# Mutating a nanobody against a PilZ domain-containing protein

Our target is a PilZ domain-containing protein from Gammaproteobacteria: MDNKREFRRSPLKVQLRIDHPVHGKMMVTTRDISESGVFVVIDDARSLLNIGEVFSGQVQGLPVEAPVVRLEVVRFEPSGVGLVFQHDA

Our starting binder is this nanobody, numbered sequentially rather than by an antibody scheme: ELQLVESGGGLVQAGGSLTVSCAASGSLDDMSTMGWSRQAPGKERELVAEILPFGLLNYADTVKGRFTISRDNAKNTLYLQMNSLKPEDTAMYYCAAKVRDPATGEYVEYWGQGTQVTVSG

The predicted pose of the binder on its target:
């Protein structure tokens, strides 16, 4: 069947720390999470970020320390920005 | 390809407990989503519980506090511990995983064949 459909995103709100190369450390809250990425709430995200940018992020507040991951900006919405997890070798 | 095989279903009295298991054949990383869905006769399939990237947990409201999802990475196995079972928990329980297919680079959803849980009252 169609394996390319968008999957359901889970509406989980967690704190994400972003280490942006220009803006420094930013603490943001997710709107939703899936296996491929996260959506984060940022006022006026278009003024701060560009499609294709890559930066580090780390989910906060878990019982064990989450791994630091690389995130790529892929879309904007009025309330924030969609990020996908970058795959490494 | 990832294969998922559920086991552990059966008949249990209301108020009882049961654990179902899902053995995965293949590599799964921490960024995969795995979970349980269920379908009772005449009803639509519904999400029960899932483990998201970073180990985040999401439960349906109808099972919060009674069910616990967990994963044993060494055995590549997903579990659902079901406590305080009710007749309305009767359903076929399906394991699912959403993973990036290393052959194509695309995200793909895999499903098991299901295991029946019947709660008698």
């Amino acid at each position: 069947m169609d394996n390319k459909r968008e999957f359901r995103r889970s509406p989980l709100k967690v704190q994400l720390r972003i280490d942006h190369p220009v803006h420094g450390k930013m603490m943001v809250t997710t709107r939703d999470i899936s296996e491929s990425g996260v959506f984060v709430v940022i006022d006026d995200a278009r003024s701060l970020l560009n499609i294709g940018e890559v930066f580090s992020g780390q989910v906060q507040g878990l019982p064990v320390e989450a791994p630091v991951v690389r995130l790529e900006v892929v879309r904007f919405e009025p309330s924030g920005v969609g990020l996908v997890f970058q795959h490494d070798a | 390809e990832l294969q998922l095989v559920e086991s552990g279903g059966g008949l249990v009295q209301a108020g009882g407990s049961l654990t179902v298991s899902c053995a995965a054949s293949g590599s799964l990383d921490d960024m995969s989503t795995m979970g349980w869905s269920r379908q009772a006769p005449g009803k639509e399939r519904e999400l029960v519980a899932e483990i998201l990237p970073f180990g985040l947990l999401n439960y349906a409201d109808t099972v919060k506090g009674r069910f616990t999802i967990s994963r044993d990475n060494a055995k590549n196995t997903l579990y659902l511990q079901m406590n305080s079972l009710k007749p309305e928990d009767t359903a076929m329980y399906y394991c699912a995983a959403k993973v990036r297919d290393p052959a194509t680079g695309e995200y793909v959803e895999y499903w098991g064949q299901g295991t029946q849980v019947t709660v008698s009252g």

Every structure and binding effect here comes from computation, not measurement.

## Round 1: p.Met31Ala, p.Phe54Leu, p.Tyr107Phe, p.Glu109Arg

Together, p.Met31Ala, p.Phe54Leu, p.Tyr107Phe and p.Glu109Arg severely compromise predicted affinity relative to the starting design, our reference.

In that reference, Phe54 in CDR2 lies against the target's hydrophobic Val59, Ala66, Pro67, Val69 and Phe85, and Met31 in CDR1 also meets Phe85. In CDR3, Glu109 touches target Phe7, while Tyr107 rests on target Phe7, Glu35 and Ser36 and hydrogen-bonds to His87. The variant cannot be placed reliably, so we cannot see which change hurts.

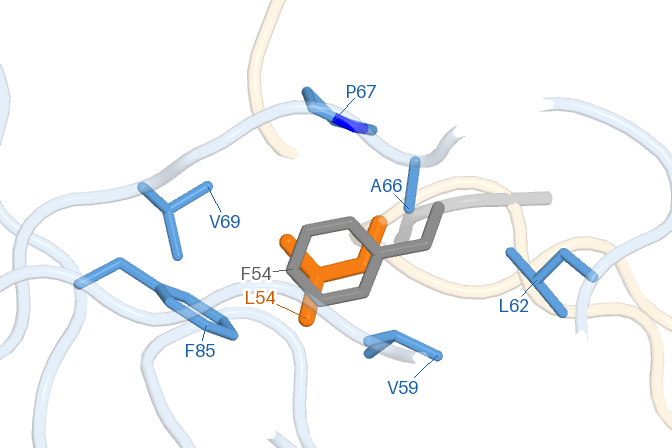
Here is p.Phe54Leu, old side chain in gray and new in orange, with target residues including Val59, Val69 and Phe85 in blue. Here and below, any dashes link polar atoms that lie close in one sampled model; the description keeps to bonds found in a majority of the models.

## Round 2: p.Leu52Ser, p.Pro53Tyr

The prediction for p.Leu52Ser with p.Pro53Tyr: a major setback.

Both sit in CDR2, where Leu52 covers target Ser10 and Leu12, and Pro53 nestles against target Ser34, Glu35 and Phe85. Serine gives up hydrophobic surface, and tyrosine replaces a compact, rigid ring with a bulky one. Either could unsettle the loop, but without a trustworthy pose that is inference.

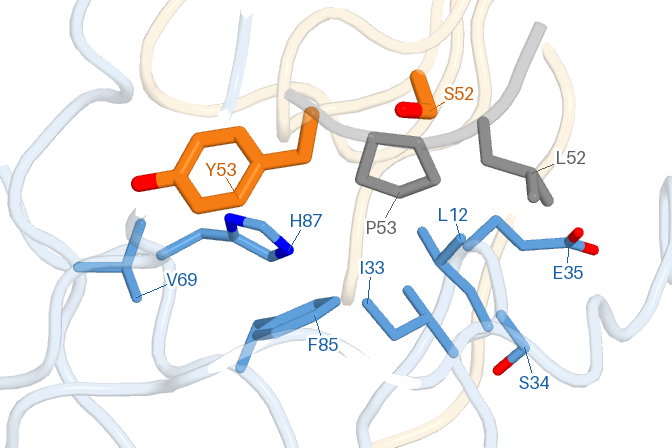
We see p.Pro53Tyr and p.Leu52Ser with target Leu12, Ser34, Glu35 and Phe85.

## Round 3: p.Met31Asn, p.Glu50Asp, p.Tyr107Arg, p.Val108Ala

Combining p.Met31Asn, p.Glu50Asp, p.Tyr107Arg and p.Val108Ala leaves the binder's modelled hold far looser than the reference's.

Glu50 in CDR2 forms a salt bridge with target Arg8 and a hydrogen bond to Ser10, which a shorter aspartate might not reach. The binder also gives up Met31 against target Phe85, and both the Tyr107 ring and a glancing Val108 beside target Phe7. The new contacts are uncertain.

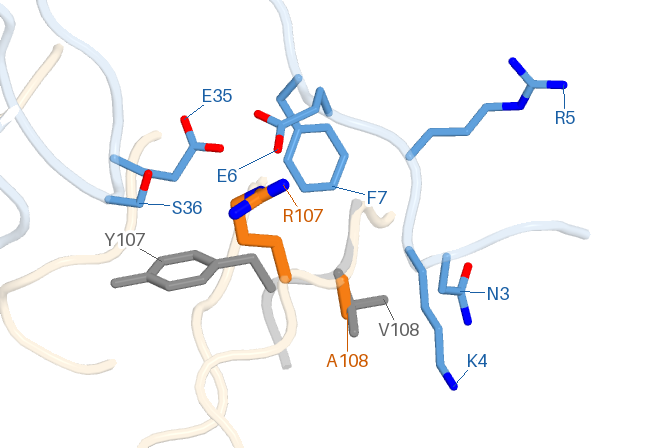
Laid onto the reference pose, p.Tyr107Arg and p.Val108Ala appear with target Phe7, Glu35 and Ser36.

## Round 4: p.Met31Leu, p.Tyr107Glu

The p.Met31Leu and p.Tyr107Glu mutations compromise predicted affinity.

Leucine keeps binder position 31 hydrophobic, which ought to suit target Phe85. Glutamate at 107, however, removes a ring and could bring negative charge up to target Glu35. Repulsion is plausible, though we have no dependable structure to check.

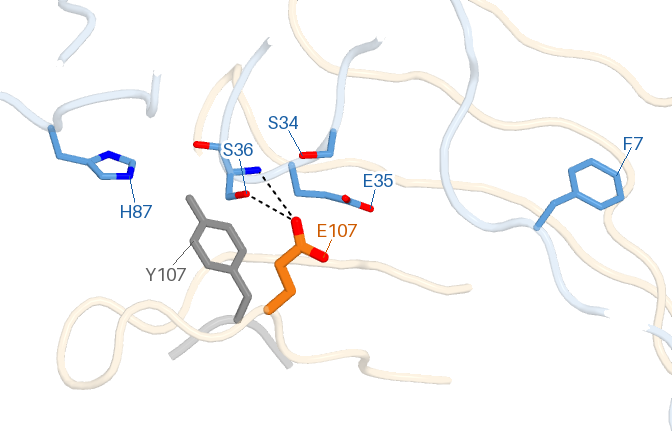
This is p.Tyr107Glu with target Phe7, Glu35, Ser36 and His87.

## Round 5: p.Thr33His, p.Glu106Ile

For p.Thr33His with p.Glu106Ile, the computed verdict is a large setback.

Thr33 in CDR1 only grazes target Ser34 and Glu35, and histidine may be too big there. Isoleucine in CDR3 cannot reproduce the salt bridge from Glu106 to target Lys4. No convincing pose emerges to separate these explanations.

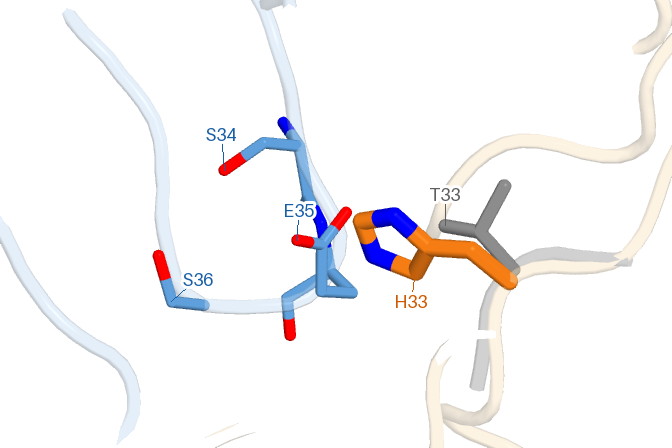
Here p.Thr33His is overlaid on the reference pose, with target Ser34, Glu35 and Ser36.

## Round 6: p.Leu56Ile, p.Leu57Phe, p.Asn58Tyr, p.Tyr107Met

With p.Leu56Ile, p.Leu57Phe, p.Asn58Tyr and p.Tyr107Met, the predicted grip is much looser than the reference's.

Along CDR2, Leu56 contacts target Val14 and Leu62, while Asn58 and, faintly, Leu57 meet target Leu12. New aromatic rings may crowd this stretch, and methionine at binder position 107 lacks tyrosine's ring and hydroxyl. Where these side chains settle is unresolved.

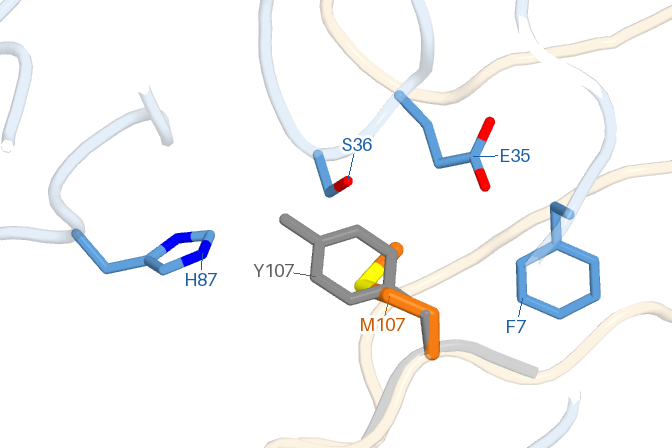
Superimposed on the reference pose, p.Tyr107Met appears with target Phe7, Glu35, Ser36 and His87.

## Round 7: p.Pro102Ser, p.Val108Leu

The p.Pro102Ser and p.Val108Leu mutations boost predicted affinity, and we carry both into a new reference.

The contacts do not explain why. In CDR3, position 102 has no lasting target contact before or after, and position 108 merely brushes target Phe7 either way. Binder Pro53 even loses its contact with target Phe85.

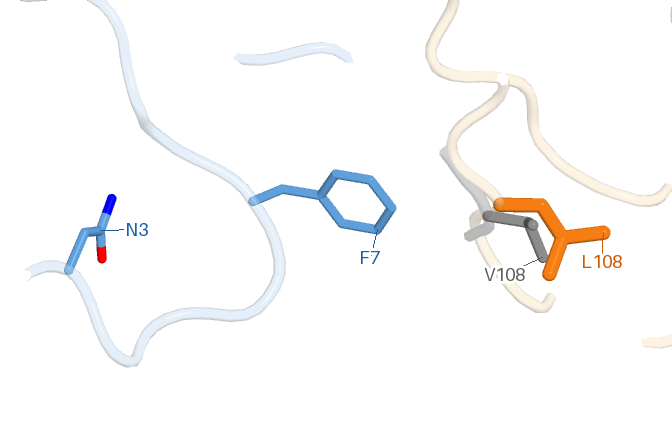
We see p.Val108Leu with target Asn3 and Phe7.

## Round 8: p.Glu50Ala, p.Phe54Leu, p.Arg100Leu, p.Leu108Phe

Our summary for p.Glu50Ala, p.Phe54Leu, p.Arg100Leu and p.Leu108Phe: a large predicted setback.

Alanine cannot make Glu50's polar bonds to target Arg8 and Ser10. The binder also trades away Phe54 on the hydrophobic patch and Arg100 against target His87, and adds bulk near target Phe7. With the variant's placement in doubt, we cannot apportion blame.

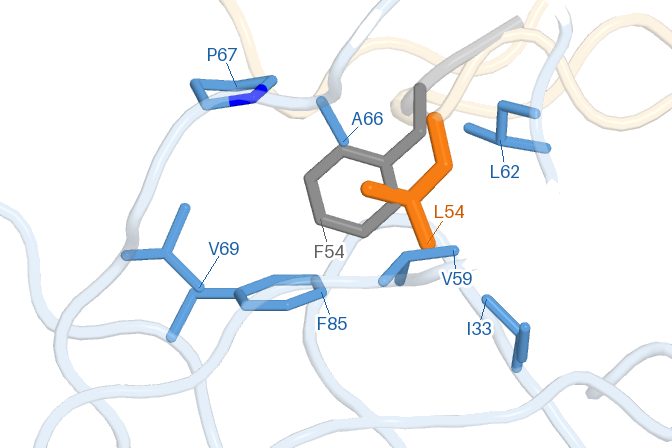
Here p.Phe54Leu is laid onto the reference pose, with target Val59, Pro67, Val69 and Phe85.

## Round 9: p.Asp29Glu, p.Phe54Leu

Pairing p.Asp29Glu with p.Phe54Leu leaves the computed hold far looser than the reference's.

Asp29 in CDR1 has no consistent partner, whereas Phe54 lies on target Val59, Pro67, Val69 and Phe85. Perhaps leucine fills that space poorly in this version of the binder, but the mutations come together and yield no reliable pose.

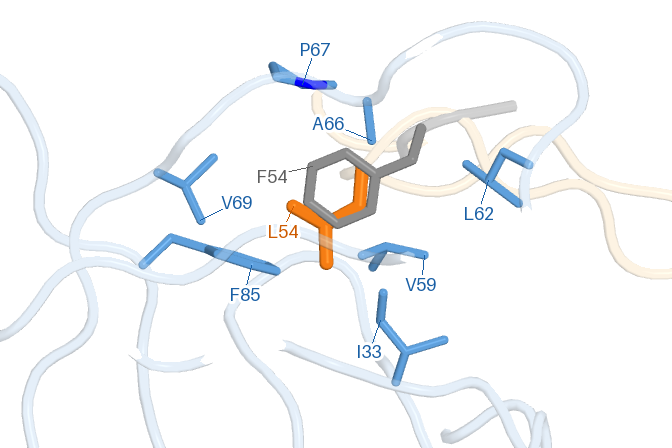
This view shows p.Phe54Leu with target Ile33, Val59, Val69 and Phe85.

## Round 10: p.Met31Asn, p.Tyr107Phe, p.Leu108Val, p.Glu109Arg

The p.Met31Asn, p.Tyr107Phe, p.Leu108Val and p.Glu109Arg mutations sharply reduce expected affinity.

Beside target Phe7, the binder reverses a charge at 109 and returns to valine at 108. It also drops the hydroxyl that bonds to target His87, and turns polar where Met31 meets target Phe85. The resulting complex is too uncertain to interpret.

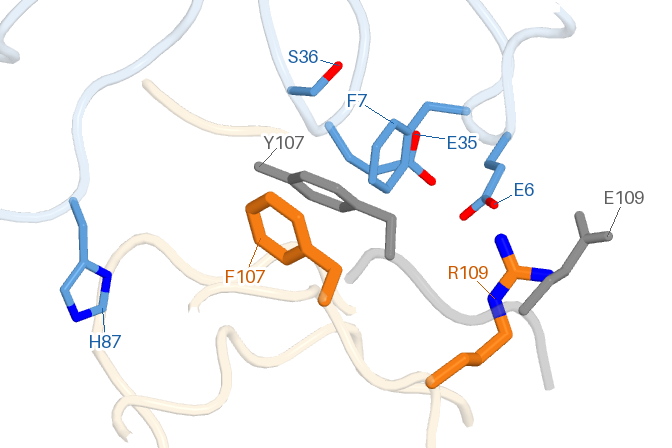
We see p.Tyr107Phe and p.Glu109Arg with target Glu6, Phe7, Glu35 and His87.

## Round 11: p.Asp29Glu, p.Met31Asn, p.Phe54Leu, p.Arg100Tyr

The prediction for p.Asp29Glu, p.Met31Asn, p.Phe54Leu and p.Arg100Tyr: a large improvement. All four enter the reference.

The binder shifts on the target. Its longer Glu29 now touches and hydrogen-bonds to target His87, and Tyr100 takes over arginine's packing against that histidine. Asn31 meets target Val69 where methionine met Phe85. Leu54 keeps target Val59, Val69 and Phe85, leaves Pro67, and gains Ile33 and Val38, all its partners now being hydrophobic strand residues.

Elsewhere, binder Lys98 gains a salt bridge to target Glu35, Pro53 regains target Phe85, and Leu56 reaches target Ile33. In exchange, binder Glu50 and Leu52 let go of target Ser10, and Leu52 also leaves target Leu12.

Remember that p.Asp29Glu and p.Phe54Leu by themselves fare very badly in round 9. Adding the mutations at 31 and 100 turns that around, perhaps because one or both permit the new pose.

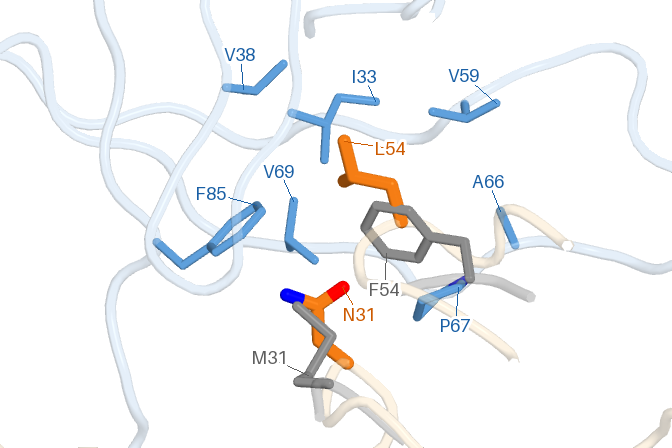
Here are p.Phe54Leu and p.Met31Asn with target Ile33, Val38, Val59, Val69 and Phe85.

## Round 12: p.Leu56Ile, p.Tyr107Phe

Together, p.Leu56Ile and p.Tyr107Phe leave the modelled hold tighter than the reference's, so we keep both.

Ile56 retains target Leu12 and Leu62 but gives up Val14 and Ile33. Phe107 still rests on target Phe7, Glu35, Ser36 and His87, without tyrosine's hydrogen bonds to His87 and the Glu35 backbone. Lost contacts hardly explain a gain, but they suggest that the hydroxyl is dispensable in this pose. Notice that both mutations appear earlier in unfavorable combinations.

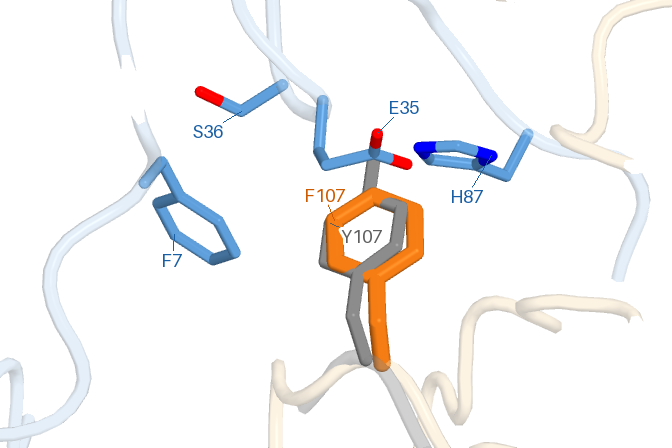
This is p.Tyr107Phe with target Phe7, Glu35, Ser36 and His87.

## Round 13: p.Glu50Gln, p.Pro53Val, p.Gly105Val, p.Phe107Thr

The p.Glu50Gln, p.Pro53Val, p.Gly105Val and p.Phe107Thr mutations badly compromise predicted affinity.

In the current reference, neither Glu50 nor Gly105 steadily engages the target. Suspicion therefore falls on losing Pro53 against target Glu35 and Phe85, and on shrinking Phe107 to threonine. Still, replacing glycine can strain a loop, and we lack a credible pose to decide.

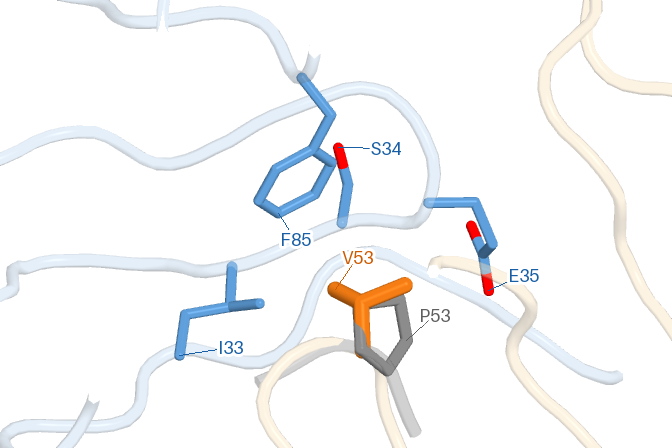
We see p.Pro53Val with target Ile33, Ser34, Glu35 and Phe85.

## Round 14: p.Glu29Asp, p.Asn31Met, p.Tyr100Arg, p.Phe107Tyr

For p.Glu29Asp, p.Asn31Met, p.Tyr100Arg and p.Phe107Tyr, the computed result is a major setback.

Each restores a starting residue, while Leu54 stays. In the reference, Glu29, Tyr100 and Phe107 gather around target His87, Glu29 also bonds to the backbone of target Asp88, and Asn31 touches target Val69. The variant finds no clear pose, consistent with Leu54 needing support from these other positions.

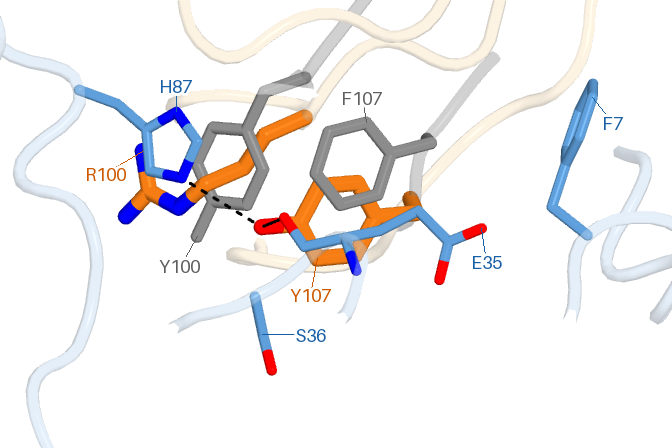
Here are p.Phe107Tyr and p.Tyr100Arg with target Phe7, Glu35, Ser36 and His87.

## Round 15: p.Asp30Pro, p.Lys98Arg, p.Tyr100Arg, p.Leu108Val

Combining p.Asp30Pro, p.Lys98Arg, p.Tyr100Arg and p.Leu108Val leaves the predicted grip far looser than the reference's.

Locally, little looks amiss. Binder position 30 still skims target Pro67, and 108 stays unengaged. Arg98 keeps the salt bridge to target Glu35 and adds Phe7, while Arg100 packs against target His87 and adds a hydrogen bond. But the binder moves: Glu29 loses the target's Asp88 backbone, and Phe107 loses target Phe7 and Ser36. Those losses may outweigh the local gains.

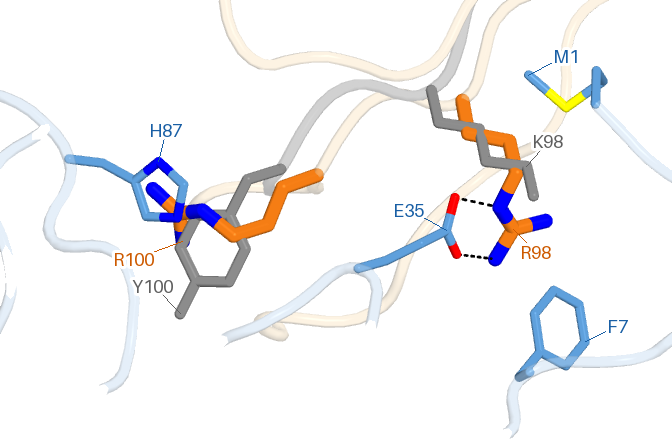
This view shows p.Lys98Arg and p.Tyr100Arg with target Phe7, Glu35 and His87.

## Round 16: p.Tyr100Ile, p.Phe107Met

The p.Tyr100Ile and p.Phe107Met mutations lower expected affinity.

Ile100 contacts target Phe7 instead of His87. Met107 keeps target Phe7 and Glu35 but loses Ser36 and His87, and binder Glu29 again loses its bond to target Asp88. Hydrophobicity alone seems insufficient here, and flat aromatic rings may fit better around the histidine.

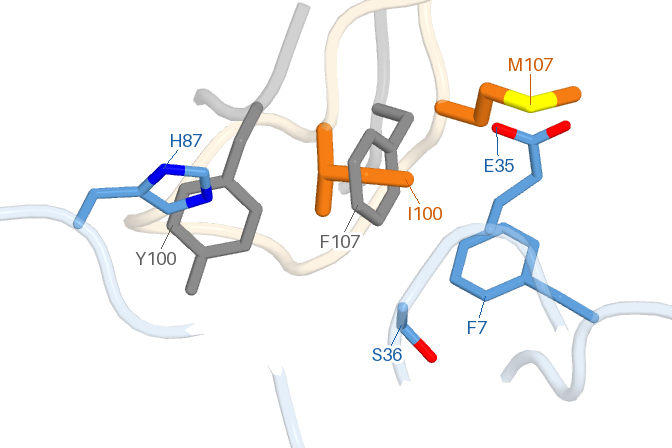
We see p.Phe107Met and p.Tyr100Ile with target Phe7, Glu35, Ser36 and His87.

## Round 17: p.Asn31Val, p.Leu54Phe, p.Gly55Ile, p.Tyr100Arg

Our summary for p.Asn31Val, p.Leu54Phe, p.Gly55Ile and p.Tyr100Arg: a severe predicted setback.

Phenylalanine may not fit where Leu54 now reaches target Ile33 and Val38, and isoleucine adds bulk where Gly55 skirts target Leu62 and Pro67. The binder's partners for target Val69 and His87 change too. With no secure placement, crowding remains a guess.

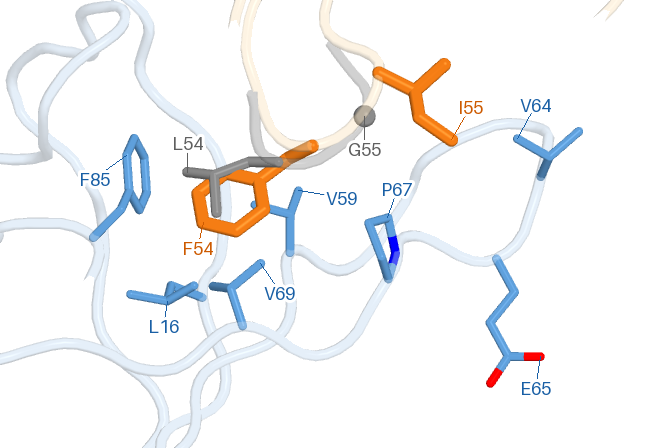
Here are p.Leu54Phe and p.Gly55Ile with target Val59, Pro67, Val69 and Phe85.

## Round 18: p.Thr33Asn, p.Pro53Ile, p.Gly55Phe, p.Phe107Leu

With p.Thr33Asn, p.Pro53Ile, p.Gly55Phe and p.Phe107Leu, the computed hold is much looser than the reference's.

Binder Thr33 now hydrogen-bonds to target Glu35, a geometry asparagine may not match. Compact Pro53 and Gly55 both grow, on either side of Leu54, and position 107 loses its ring. Any of these could matter, as the new contacts cannot be established.

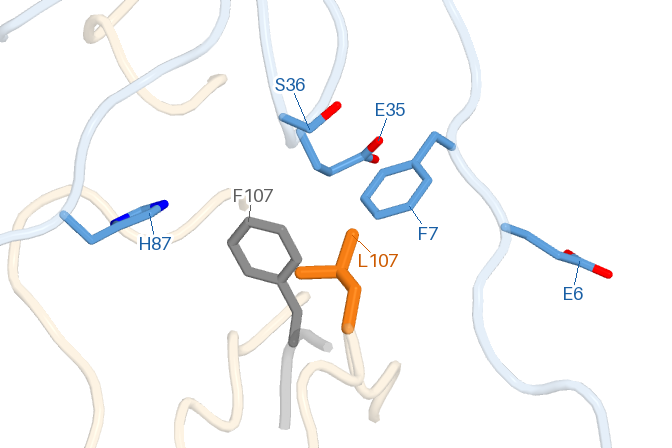
This is p.Phe107Leu with target Phe7, Glu35, Ser36 and His87.

## Round 19: p.Glu29Asn, p.Gly55Trp

The p.Glu29Asn and p.Gly55Trp mutations greatly compromise predicted affinity.

Trp55 does pack against target Ala66 and Pro67, where glycine offers little. Yet binder Leu54 loses target Val38, and the shorter, neutral Asn29 only grazes target His87, without glutamate's hydrogen bonds to His87 and Asp88. Extra packing on a loop apparently fails to repay those losses.

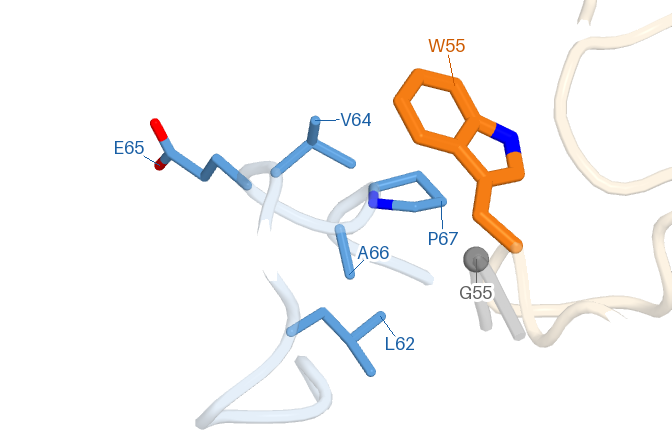
We see p.Gly55Trp with target Leu62, Ala66 and Pro67.

## The resulting design and what the target asks for

The best design is the reference from round 12, carrying p.Asp29Glu, p.Met31Asn, p.Phe54Leu, p.Leu56Ile, p.Arg100Tyr, p.Pro102Ser, p.Tyr107Phe and p.Val108Leu. It is predicted to bind far better than the start, with a confidently modelled interface.

Here is its sequence: ELQLVESGGGLVQAGGSLTVSCAASGSLEDNSTMGWSRQAPGKERELVAEILPLGILNYADTVKGRFTISRDNAKNTLYLQMNSLKPEDTAMYYCAAKVYDSATGEFLEYWGQGTQVTVSG

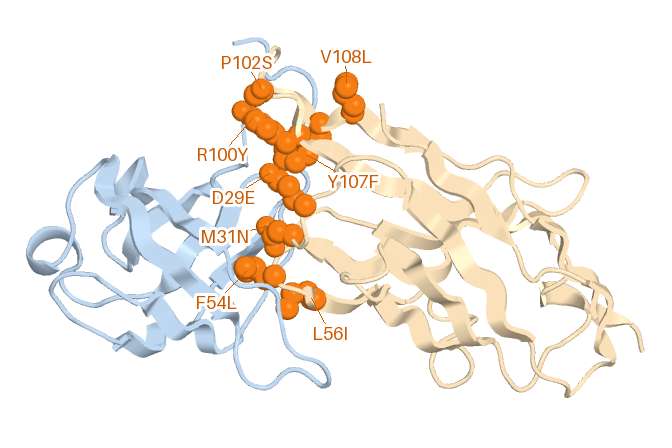
The whole final complex shows the target in pale blue and the binder in pale orange, with side chains that differ from the start as orange spheres.

So what do the predictions favor? On the target's hydrophobic patch of Ile33, Val38, Val59, Val69 and Phe85, they favor leucine at binder position 54, flanked by compact Pro53 and Gly55. Binder Asn31 adjoins target Val69, and aliphatic Ile56 covers target Leu12 and Leu62. Leu54 pays off here only alongside Glu29, Asn31 and Tyr100, so treat these as a set.

Around target His87, they favor aromatic rings at binder positions 100 and 107, the latter also spanning target Phe7, Glu35 and Ser36. They also favor a long hydrogen-bond acceptor, glutamate, at binder position 29, despite the like charge of nearby target Asp88. For target Glu35, they favor a salt bridge from binder Lys98 and a hydrogen bond from binder Thr33.

Because mutations always arrive in groups, each single-position preference is an inference. With that caution, the predictions advise against enlarging binder positions 53 and 55, shortening 29, or removing the rings at 100 and 107, even when the replacement makes a new contact of its own.